The target is a MobA/MobL domain-containing protein from Pseudomonadota, and the sequence used may be just one domain of it. The site considered here consists mostly of loops, with a few strand and helix residues, and mixes charged side chains with hydrophobic ones.

Target sequence: MALDYKPDNSKVGHIDIVHGAILSEHEGQPNNVRGAIDRRLKLGGAAEINTRHALVLPYDAADLLYGVEEIIDDYERRMIKDQRDLLTITGVRFDPSMARHRQFELARRFALQSFAEQRGLATILVQHVPSELGYDHKPHVHLIAFARALQGSNWGAFTEIRNFGSRTLLAGEWAEILSAA

Starting binder sequence: GFTEAEARRLFRAVQSLWDAFWDKYGDESDDEEDDEDADEDRQRRDRFMKALERLQNELLNMLLQLEQ

Folding the sequences together gives this model.
């Protein structure tokens, strides 16, 4: 399975987290918001059984955005022409012995606290089950965040999550979620 | 004021500068960050990156207005 983004695999202590930006182009191939999200969701529908997903919104987000299709359509309509930074993707990995519903709940808390409340970012969570193809047998959850902060129904600024060092910030925040569990 | 084409060119230029800075300093979380001289360099680089982010967001706002 070919990646559609360049993961930041730089060492960040002992925290098992991967983070990167999904851009409008990767290695000469065009990319788009719906395609990147569908590639993760369709792995659950076509290639894997029992995949779980959810949309996590900032609390003040407008109800008209409460749906995966609805938020994708709205974001795509309101992007600037040639917007390069489309989404970010963060992968958190779990010990296989942890129950899948607990893995998903921890990832949901991470999305709510670090992305929605702290940064105003809407996030689509996608859980991949142990039969996931190829590279890593650890179960994991993807947090696919829209690159621009959402206030009500308005898409605003890019956030610091695109800066170098954002993986370090997110790793620390994820560690806090795990320690409080 | 800027035309749409000029604003977009500046927006892309800031992206390129950000990428170049990232390529040079993106691994700064490594082992030598406790050095006092390294702390000063890190603070200057952090301030610079925050300025680039602010500039890119100003250009984003400009493009949102011009694209209407």
């Amino acid at each position: 399975m070919a990646l559609d983004y360049k993961p930041d695999n730089s060492k960040v202590g002992h925290i098992d987290i991967v983070h990167g930006a999904i851009l409008s182009e990767h290695e000469g191939q065009p990319n788009n918001v719906r395609g990147a999200i569908d590639r993760r969701l369709k792995l659950g529908g076509a290639a894997e059984i029992n995949t779980r997903h959810a949309l996590v919104l900032p609390y003040d987000a407008a109800d008209l955005l409460y749906g995966v299709e609805e938020i994708i359509d709205d974001y795509e309509r309101r992007m600037i022409k040639d917007q390069r930074d489309l989404l970010t993707i963060t992968g958190v990995r779990f010990d296989p012995s942890m129950a899948r519903h607990r893995q998903f709940e921890l990832a949901r808390r991470f999305a709510l606290q670090s992305f929605a409340e702290q940064r105003g970012l809407a996030t689509i969570l996608v859980q991949h089950v142990p039969s996931e193809l190829g590279y890593d047998h650890k179960p994991h959850v993807h947090l696919i965040a829209f690159a621009r902060a959402l206030q009500g129904s308005n898409w605003g600024a890019f956030t610091e999550i695109r800066n170098f060092g954002s993986r370090t910030l997110l790793a620390g925040e994820w560690a806090e979620i795990l320690s409080a569990a | 004021g800027f035309t749409e084409a000029e604003a977009r060119r500046l927006f892309r230029a800031v992206q390129s500068l950000w990428d170049a800075f990232w390529d040079k300093y993106g691994d700064e979380s490594d082992d030598e960050e406790d050095d006092e001289d390294a702390d000063e360099d890190r603070q200057r680089r952090d301030r610079f990156m925050k300025a680039l982010e602010r500039l890119q967001n100003e250009l984003l706002n400009m493009l949102l207005q011009l694209e209407q």

The starting design was a 68-residue minibinder with two helices, which could not be placed on the target with confidence. All structures and binding changes described here were computed, and none was measured experimentally. Each design was made from and compared with the reference, meaning the best design up to that point.

## Design 1: L60F

L60F, in the binder's second helix, was predicted to weaken binding. Neither the leucine nor the larger phenylalanine gave a reliable binding mode, so contacts could not explain the difference.

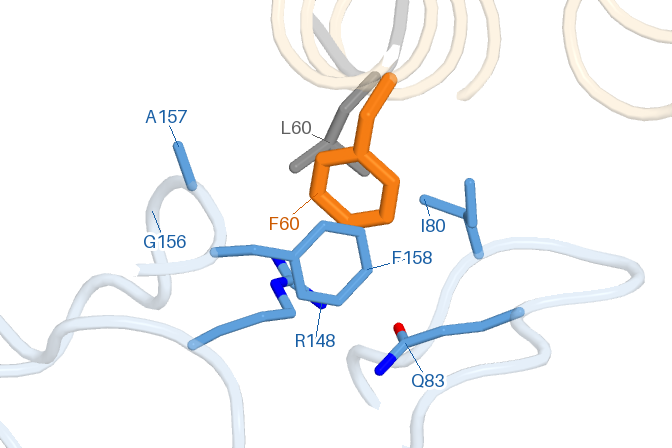
L60F near target Ile80, Arg148 and Phe158, with the old side chain in gray, the new one in orange and target residues in blue. Only one of the repeated predictions is pictured each time, with dashes for its possible hydrogen bonds; some don't hold up in repeat predictions, and the text doesn't count them.

## Design 2: W22Y

With W22Y in the first helix, predicted binding was about the same. Exchanging one aromatic side chain for another left the binder's placement uncertain, and the starting design remained the reference.

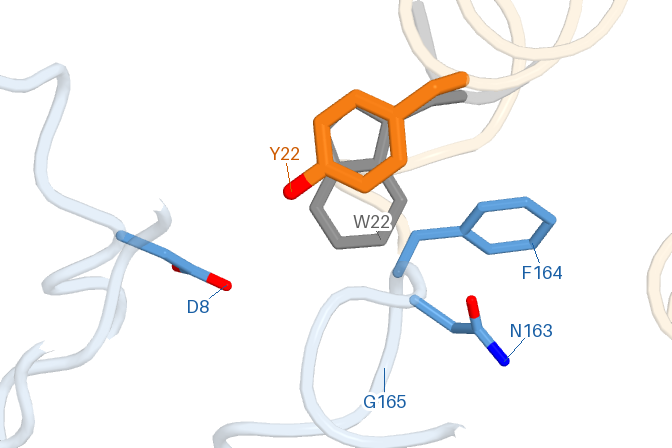
W22Y with target Asp8, Asn163, Phe164 and Gly165.

## Design 3: F11L and F21M

Together, F11L and F21M were predicted to make the binder bind more weakly. Both removed an aromatic ring from the first helix, but there was no dependable complex to interpret, and their effects could not be separated.

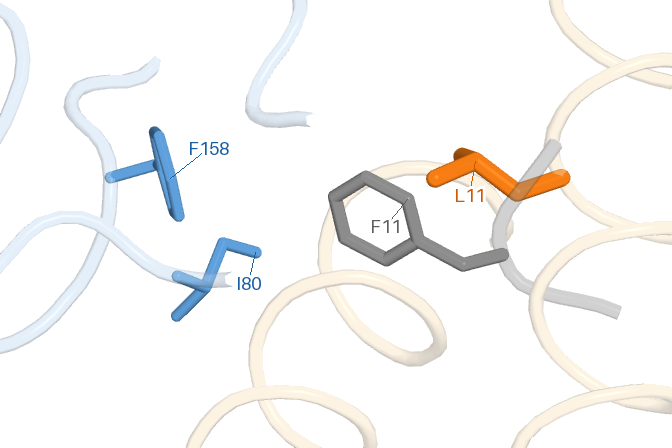
F11L beside target Ile80 and Phe158.

## Design 4: M49L and L60Y

Weaker binding was predicted for M49L combined with L60Y. These second-helix replacements introduced a branched aliphatic side chain and a bulky aromatic one. The binding mode stayed unresolved, and neither could be singled out as the cause.

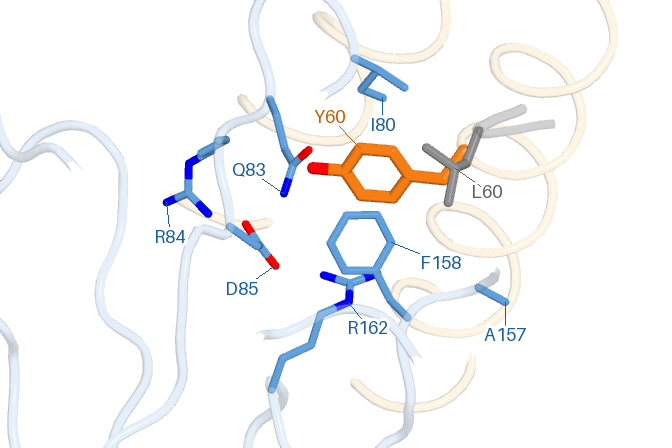
L60Y among target residues including Ile80, Gln83, Asp85 and Phe158.

## Design 5: M49N

The M49N design was predicted to bind more tightly and became the reference. For the first time, the binder took up a well-defined position. Its Asn49 lay against target Asn163 and hydrogen-bonded to the backbone of target Phe164. A short amide can pair with exposed loop backbone in a way that methionine cannot, which may have helped settle the complex.

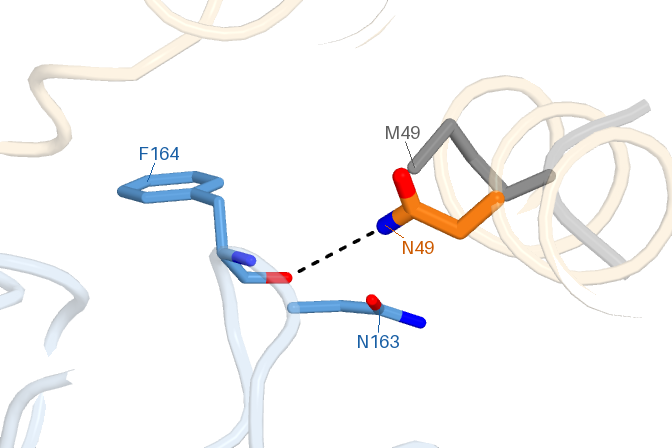
M49N next to target Asn163 and Phe164.

## Design 6: E53L

E53L, one turn further along the second helix, tightened predicted binding again and was kept. Binder Glu53 had rested on target Thr159 and Glu160, with hydrogen bonds to the Glu160 backbone and to Asn163, but it also brought its negative charge close to that of Glu160. Leu53 gave up those bonds, kept the packing and extended it to target Phe158.

Relief of charge repulsion and added hydrophobic contact probably outweighed the lost bonds. Elsewhere, binder Gln56 gained a hydrogen bond to target Asp85, while the backbone of binder Glu32 lost one to target Lys11.

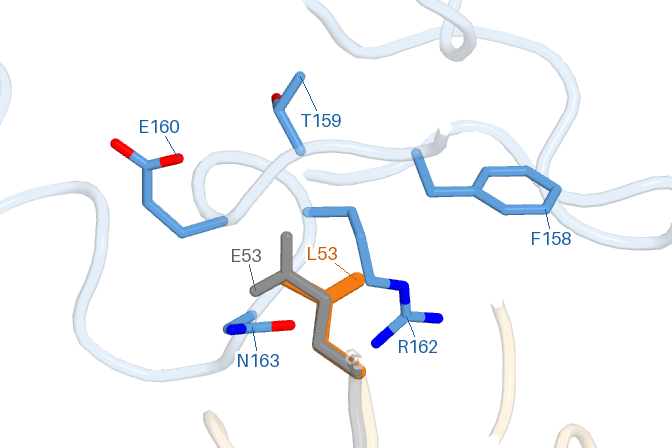
E53L with target Phe158, Thr159, Glu160 and Asn163.

## Design 7: F21E

F21E made no appreciable difference to predicted binding and was not adopted. Binder Phe21 had made no consistent contact with the target, and Glu21 only grazed target Phe164. A position so peripheral could apparently tolerate even a switch from aromatic to charged.

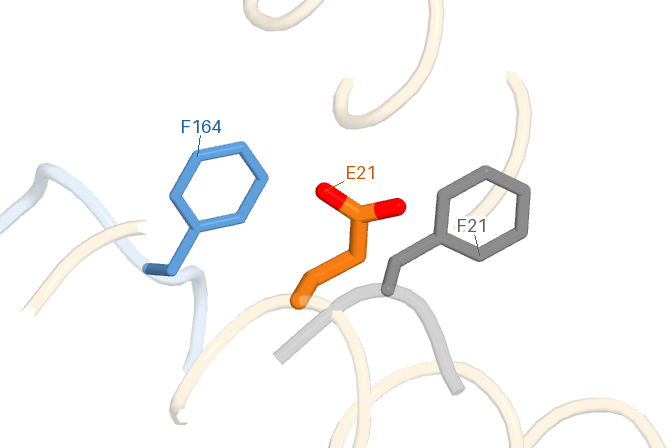
F21E near target Phe164.

## Design 8: L64V

Tighter binding was predicted for L64V, which joined the reference. Binder Leu64, late in the second helix, had packed against target Ile80, whereas the shorter valine only brushed Ile80 and Arg148. Binder Glu67 gained contact with target Lys81. However, binder Asn49 lost both its contacts, and binder Gln15 lost a backbone hydrogen bond with target Arg84.

The smaller side chain may have let this end of the helix sit differently, but the contacts did not clearly account for the gain.

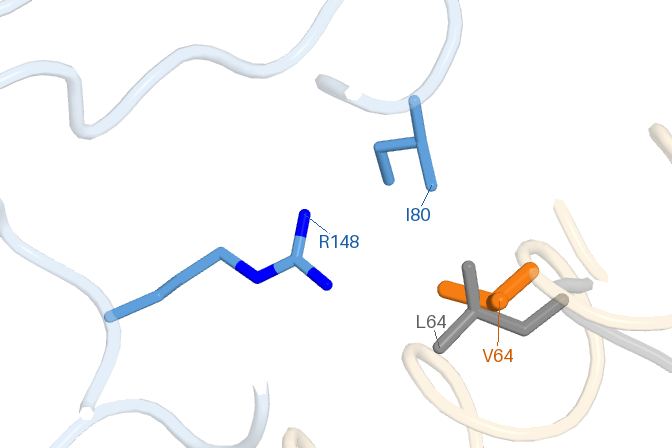
L64V beside target Ile80 and Arg148.

## Design 9: G26K

Predicted binding was essentially unchanged by G26K, so the reference stood. Binder Gly26, in the first helix, had no persistent target contact, and the lysine reached target Phe164 only lightly. Binder Asn49 again rested on target Asn163, without an evident net benefit.

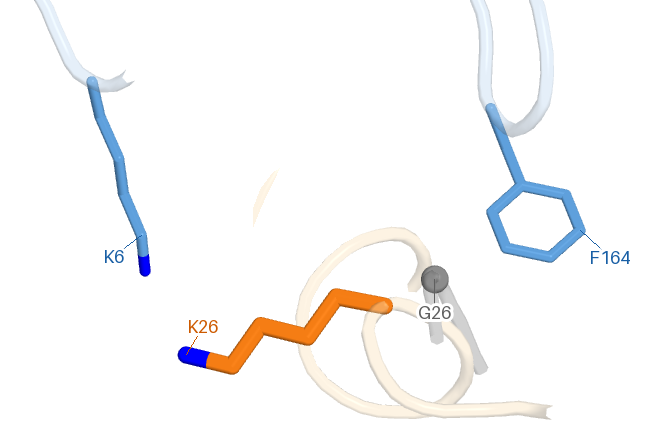
G26K with target Lys6 and Phe164.

## Design 10: G26K and L60F

When G26K was paired with L60F, the design was predicted to bind far more weakly. In the reference, binder Leu60 packed against target Ile80, Arg148 and Phe158, and with the two replacements the binder could no longer be placed reliably. Since G26K alone had been neutral, suspicion fell on the phenylalanine.

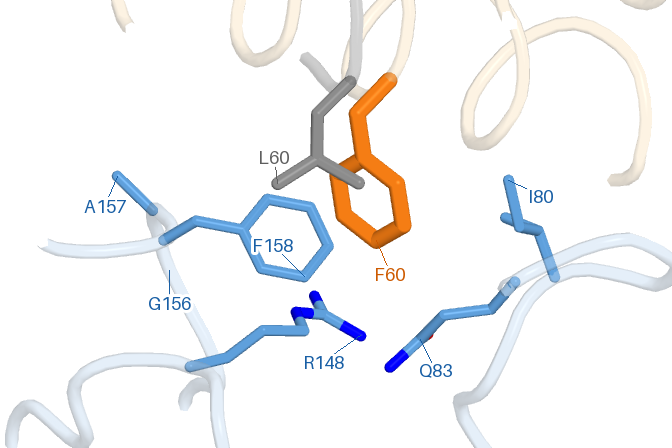
L60F among target Ile80, Gln83, Arg148 and Phe158.

## Design 11: Q56F

Q56F, in the second helix, was predicted to bind more weakly than the reference. Like the glutamine, binder Phe56 packed on target Phe158. Binder Trp18 gained contact with target Arg162, but binder Phe11 lost its contact with Phe158, and binder Glu67 lost its contact with Lys81.

The new ring may have disturbed the packing around Phe158. It also could not form the hydrogen bond to target Asp85 seen for Gln56 in Design 6.

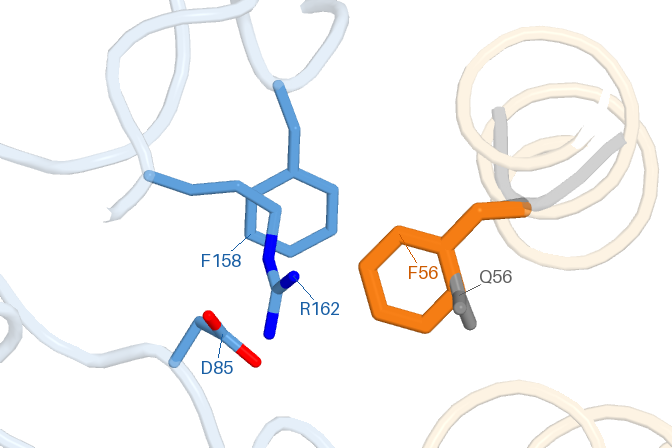
Q56F with target Asp85, Phe158 and Arg162.

## Design 12: L60F

Made alone on the current reference, L60F gave far weaker predicted binding. The packing of binder Leu60 against target Ile80, Arg148 and Phe158 gave way to an uncertain binding mode. This one replacement was therefore enough to cause a large loss, plausibly because a broad, rigid ring fitted poorly in a space suited to leucine.

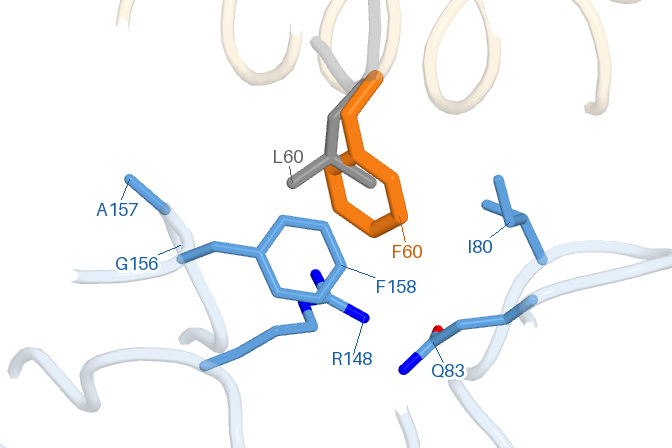
L60F with target Ile80, Arg148, Ala157 and Phe158.

## Design 13: D41N

D41N left predicted binding about where it had been and was not carried forward. Neither aspartate nor asparagine at this second-helix position made lasting contact with the target, so removing the charge probably mattered little. Binder Trp18 picked up contact with target Arg162.

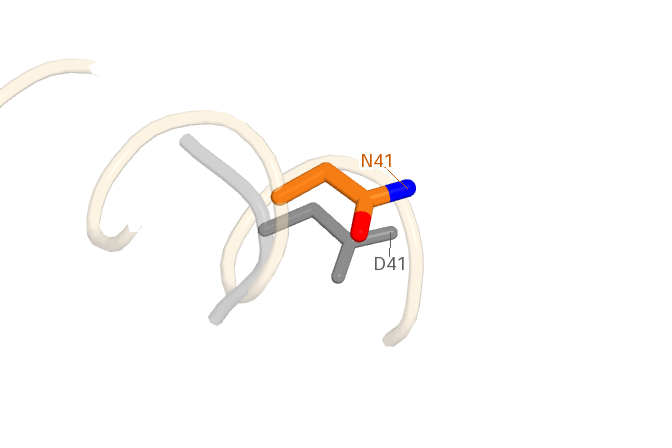
D41N, with no target residue close enough to be drawn.

## Design 14: W22N and L60F

The combination of W22N and L60F was predicted to bind far more weakly. Binder Trp22 had lain against target Phe164 and Gly165, and Leu60 against its usual three partners, but the new design had no trustworthy placement. L60F alone had already caused a large loss, so the cost of removing the tryptophan remained unknown.

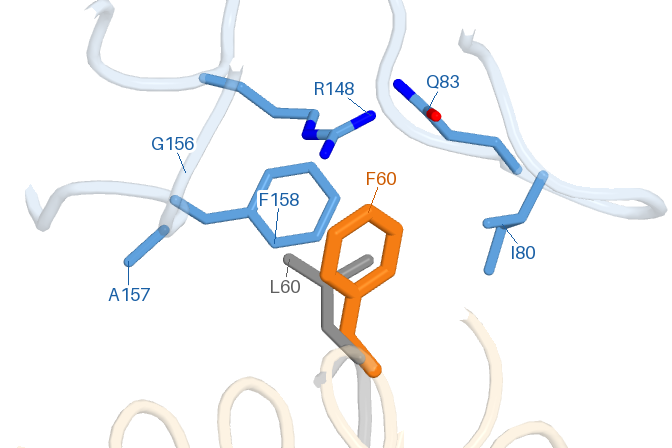
L60F near target Ile80, Arg148, Gly156 and Phe158.

## Design 15: N57S

A large drop in predicted binding followed N57S in the second helix. Binder Asn57 had packed on target Ala157 and Phe158 and hydrogen-bonded to the Phe158 backbone. Serine made only slight contact with those residues and lost the bond, probably because it was too short. A new hydrogen bond from binder Gln56 to target Arg162 did not compensate.

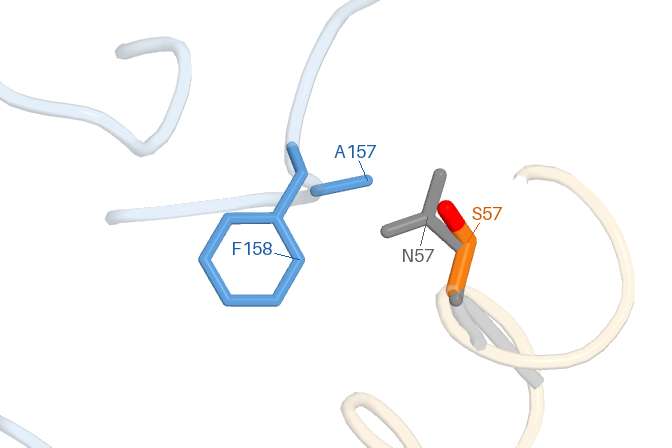
N57S beside target Ala157 and Phe158.

## Design 16: W18Q and R42K

With W18Q and R42K, the binder was predicted to bind more tightly, and both entered the reference. In the first helix, Trp18 had packed on target Asn163, while Gln18 lay against target Arg162. Position 42, in the second helix, had no regular target contact with either side chain. Binder Trp22 gained contact with target Lys6, Tyr25 with target Phe164, and Asn49 with target Asn163.

A slimmer residue at 18 may have let its neighbours approach the target, although neither replacement was tested alone.

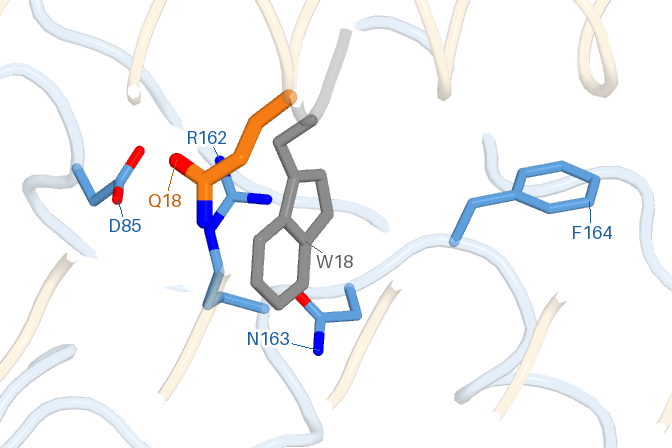
W18Q with target Asp85, Arg162, Asn163 and Phe164.

## Design 17: Q56F and L60F

Q56F together with L60F was predicted to bind far more weakly and was set aside. Binder Phe56 packed on target Phe158 and Arg162 but lost the glutamine's hydrogen bond to Asp85. Binder Phe60 kept the leucine's partners and added target Gln83. Binder Phe11 shifted from target Ile80 to Asp82, while binder Leu63 gained contact with Asp82 and Val64 with Ile80.

Binder Arg8 and Asn49 lost their hydrogen bonds to the backbones of target Lys81 and Phe164, respectively. The extra packing seemed to come at the expense of polar anchors, and each replacement had also been unfavorable alone.

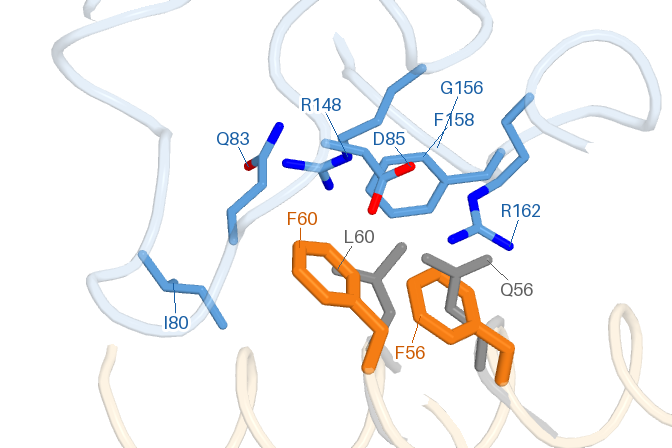
L60F and Q56F with target Ile80, Gln83, Asp85, Arg148, Phe158 and Arg162.

## What the predictions favored

Design 16 was the best overall, carrying W18Q, R42K, M49N, E53L and L64V. It was predicted to bind far more tightly than the starting design, with a confidently modelled interface.

Final binder sequence: GFTEAEARRLFRAVQSLQDAFWDKYGDESDDEEDDEDADEDKQRRDRFNKALLRLQNELLNMLVQLEQ

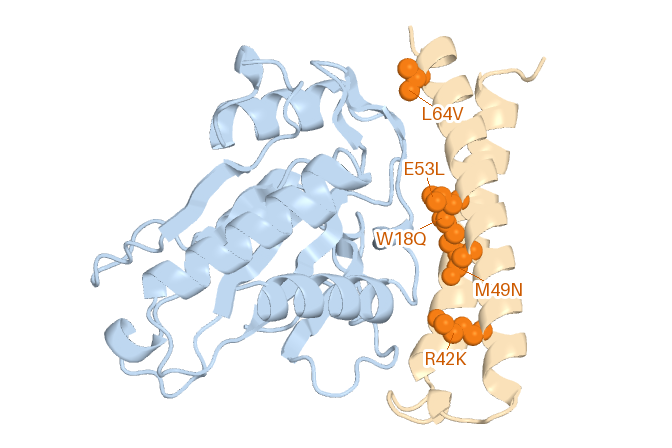
The whole final complex, with the target in pale blue, the binder in pale orange and side chains that differ from the start as orange spheres.

The modelled interface centred on target Ile80 and Phe158, covered by binder Phe11, Leu53, Leu60 and Leu63. Around these, binder Asn57 and Asn49 hydrogen-bonded to the backbones of target Phe158 and Phe164, binder Gln56 to target Asp85, and binder Arg8 and Glu67 to the target Lys81 backbone.

The first helix added aromatic contacts, with Trp22 and Tyr25 on target Phe164. It also formed salt bridges, from Arg8 and Arg12 to target Asp82, from Asp19 to target Arg84, and from Asp23 and Asp27 to target Lys6. These charged pairs were never varied.

The predictions favored leucine at binder positions 53 and 60, amides at 49, 56 and 57, and the smaller valine at 64. Glutamine at 18 was favored in combination with lysine at 42, while positions 21, 26 and 41 tolerated the single replacements tried. They argued against an acidic side chain at 53 facing target Glu160, a shorter side chain at 57, and phenylalanine at 56 or, above all, at 60.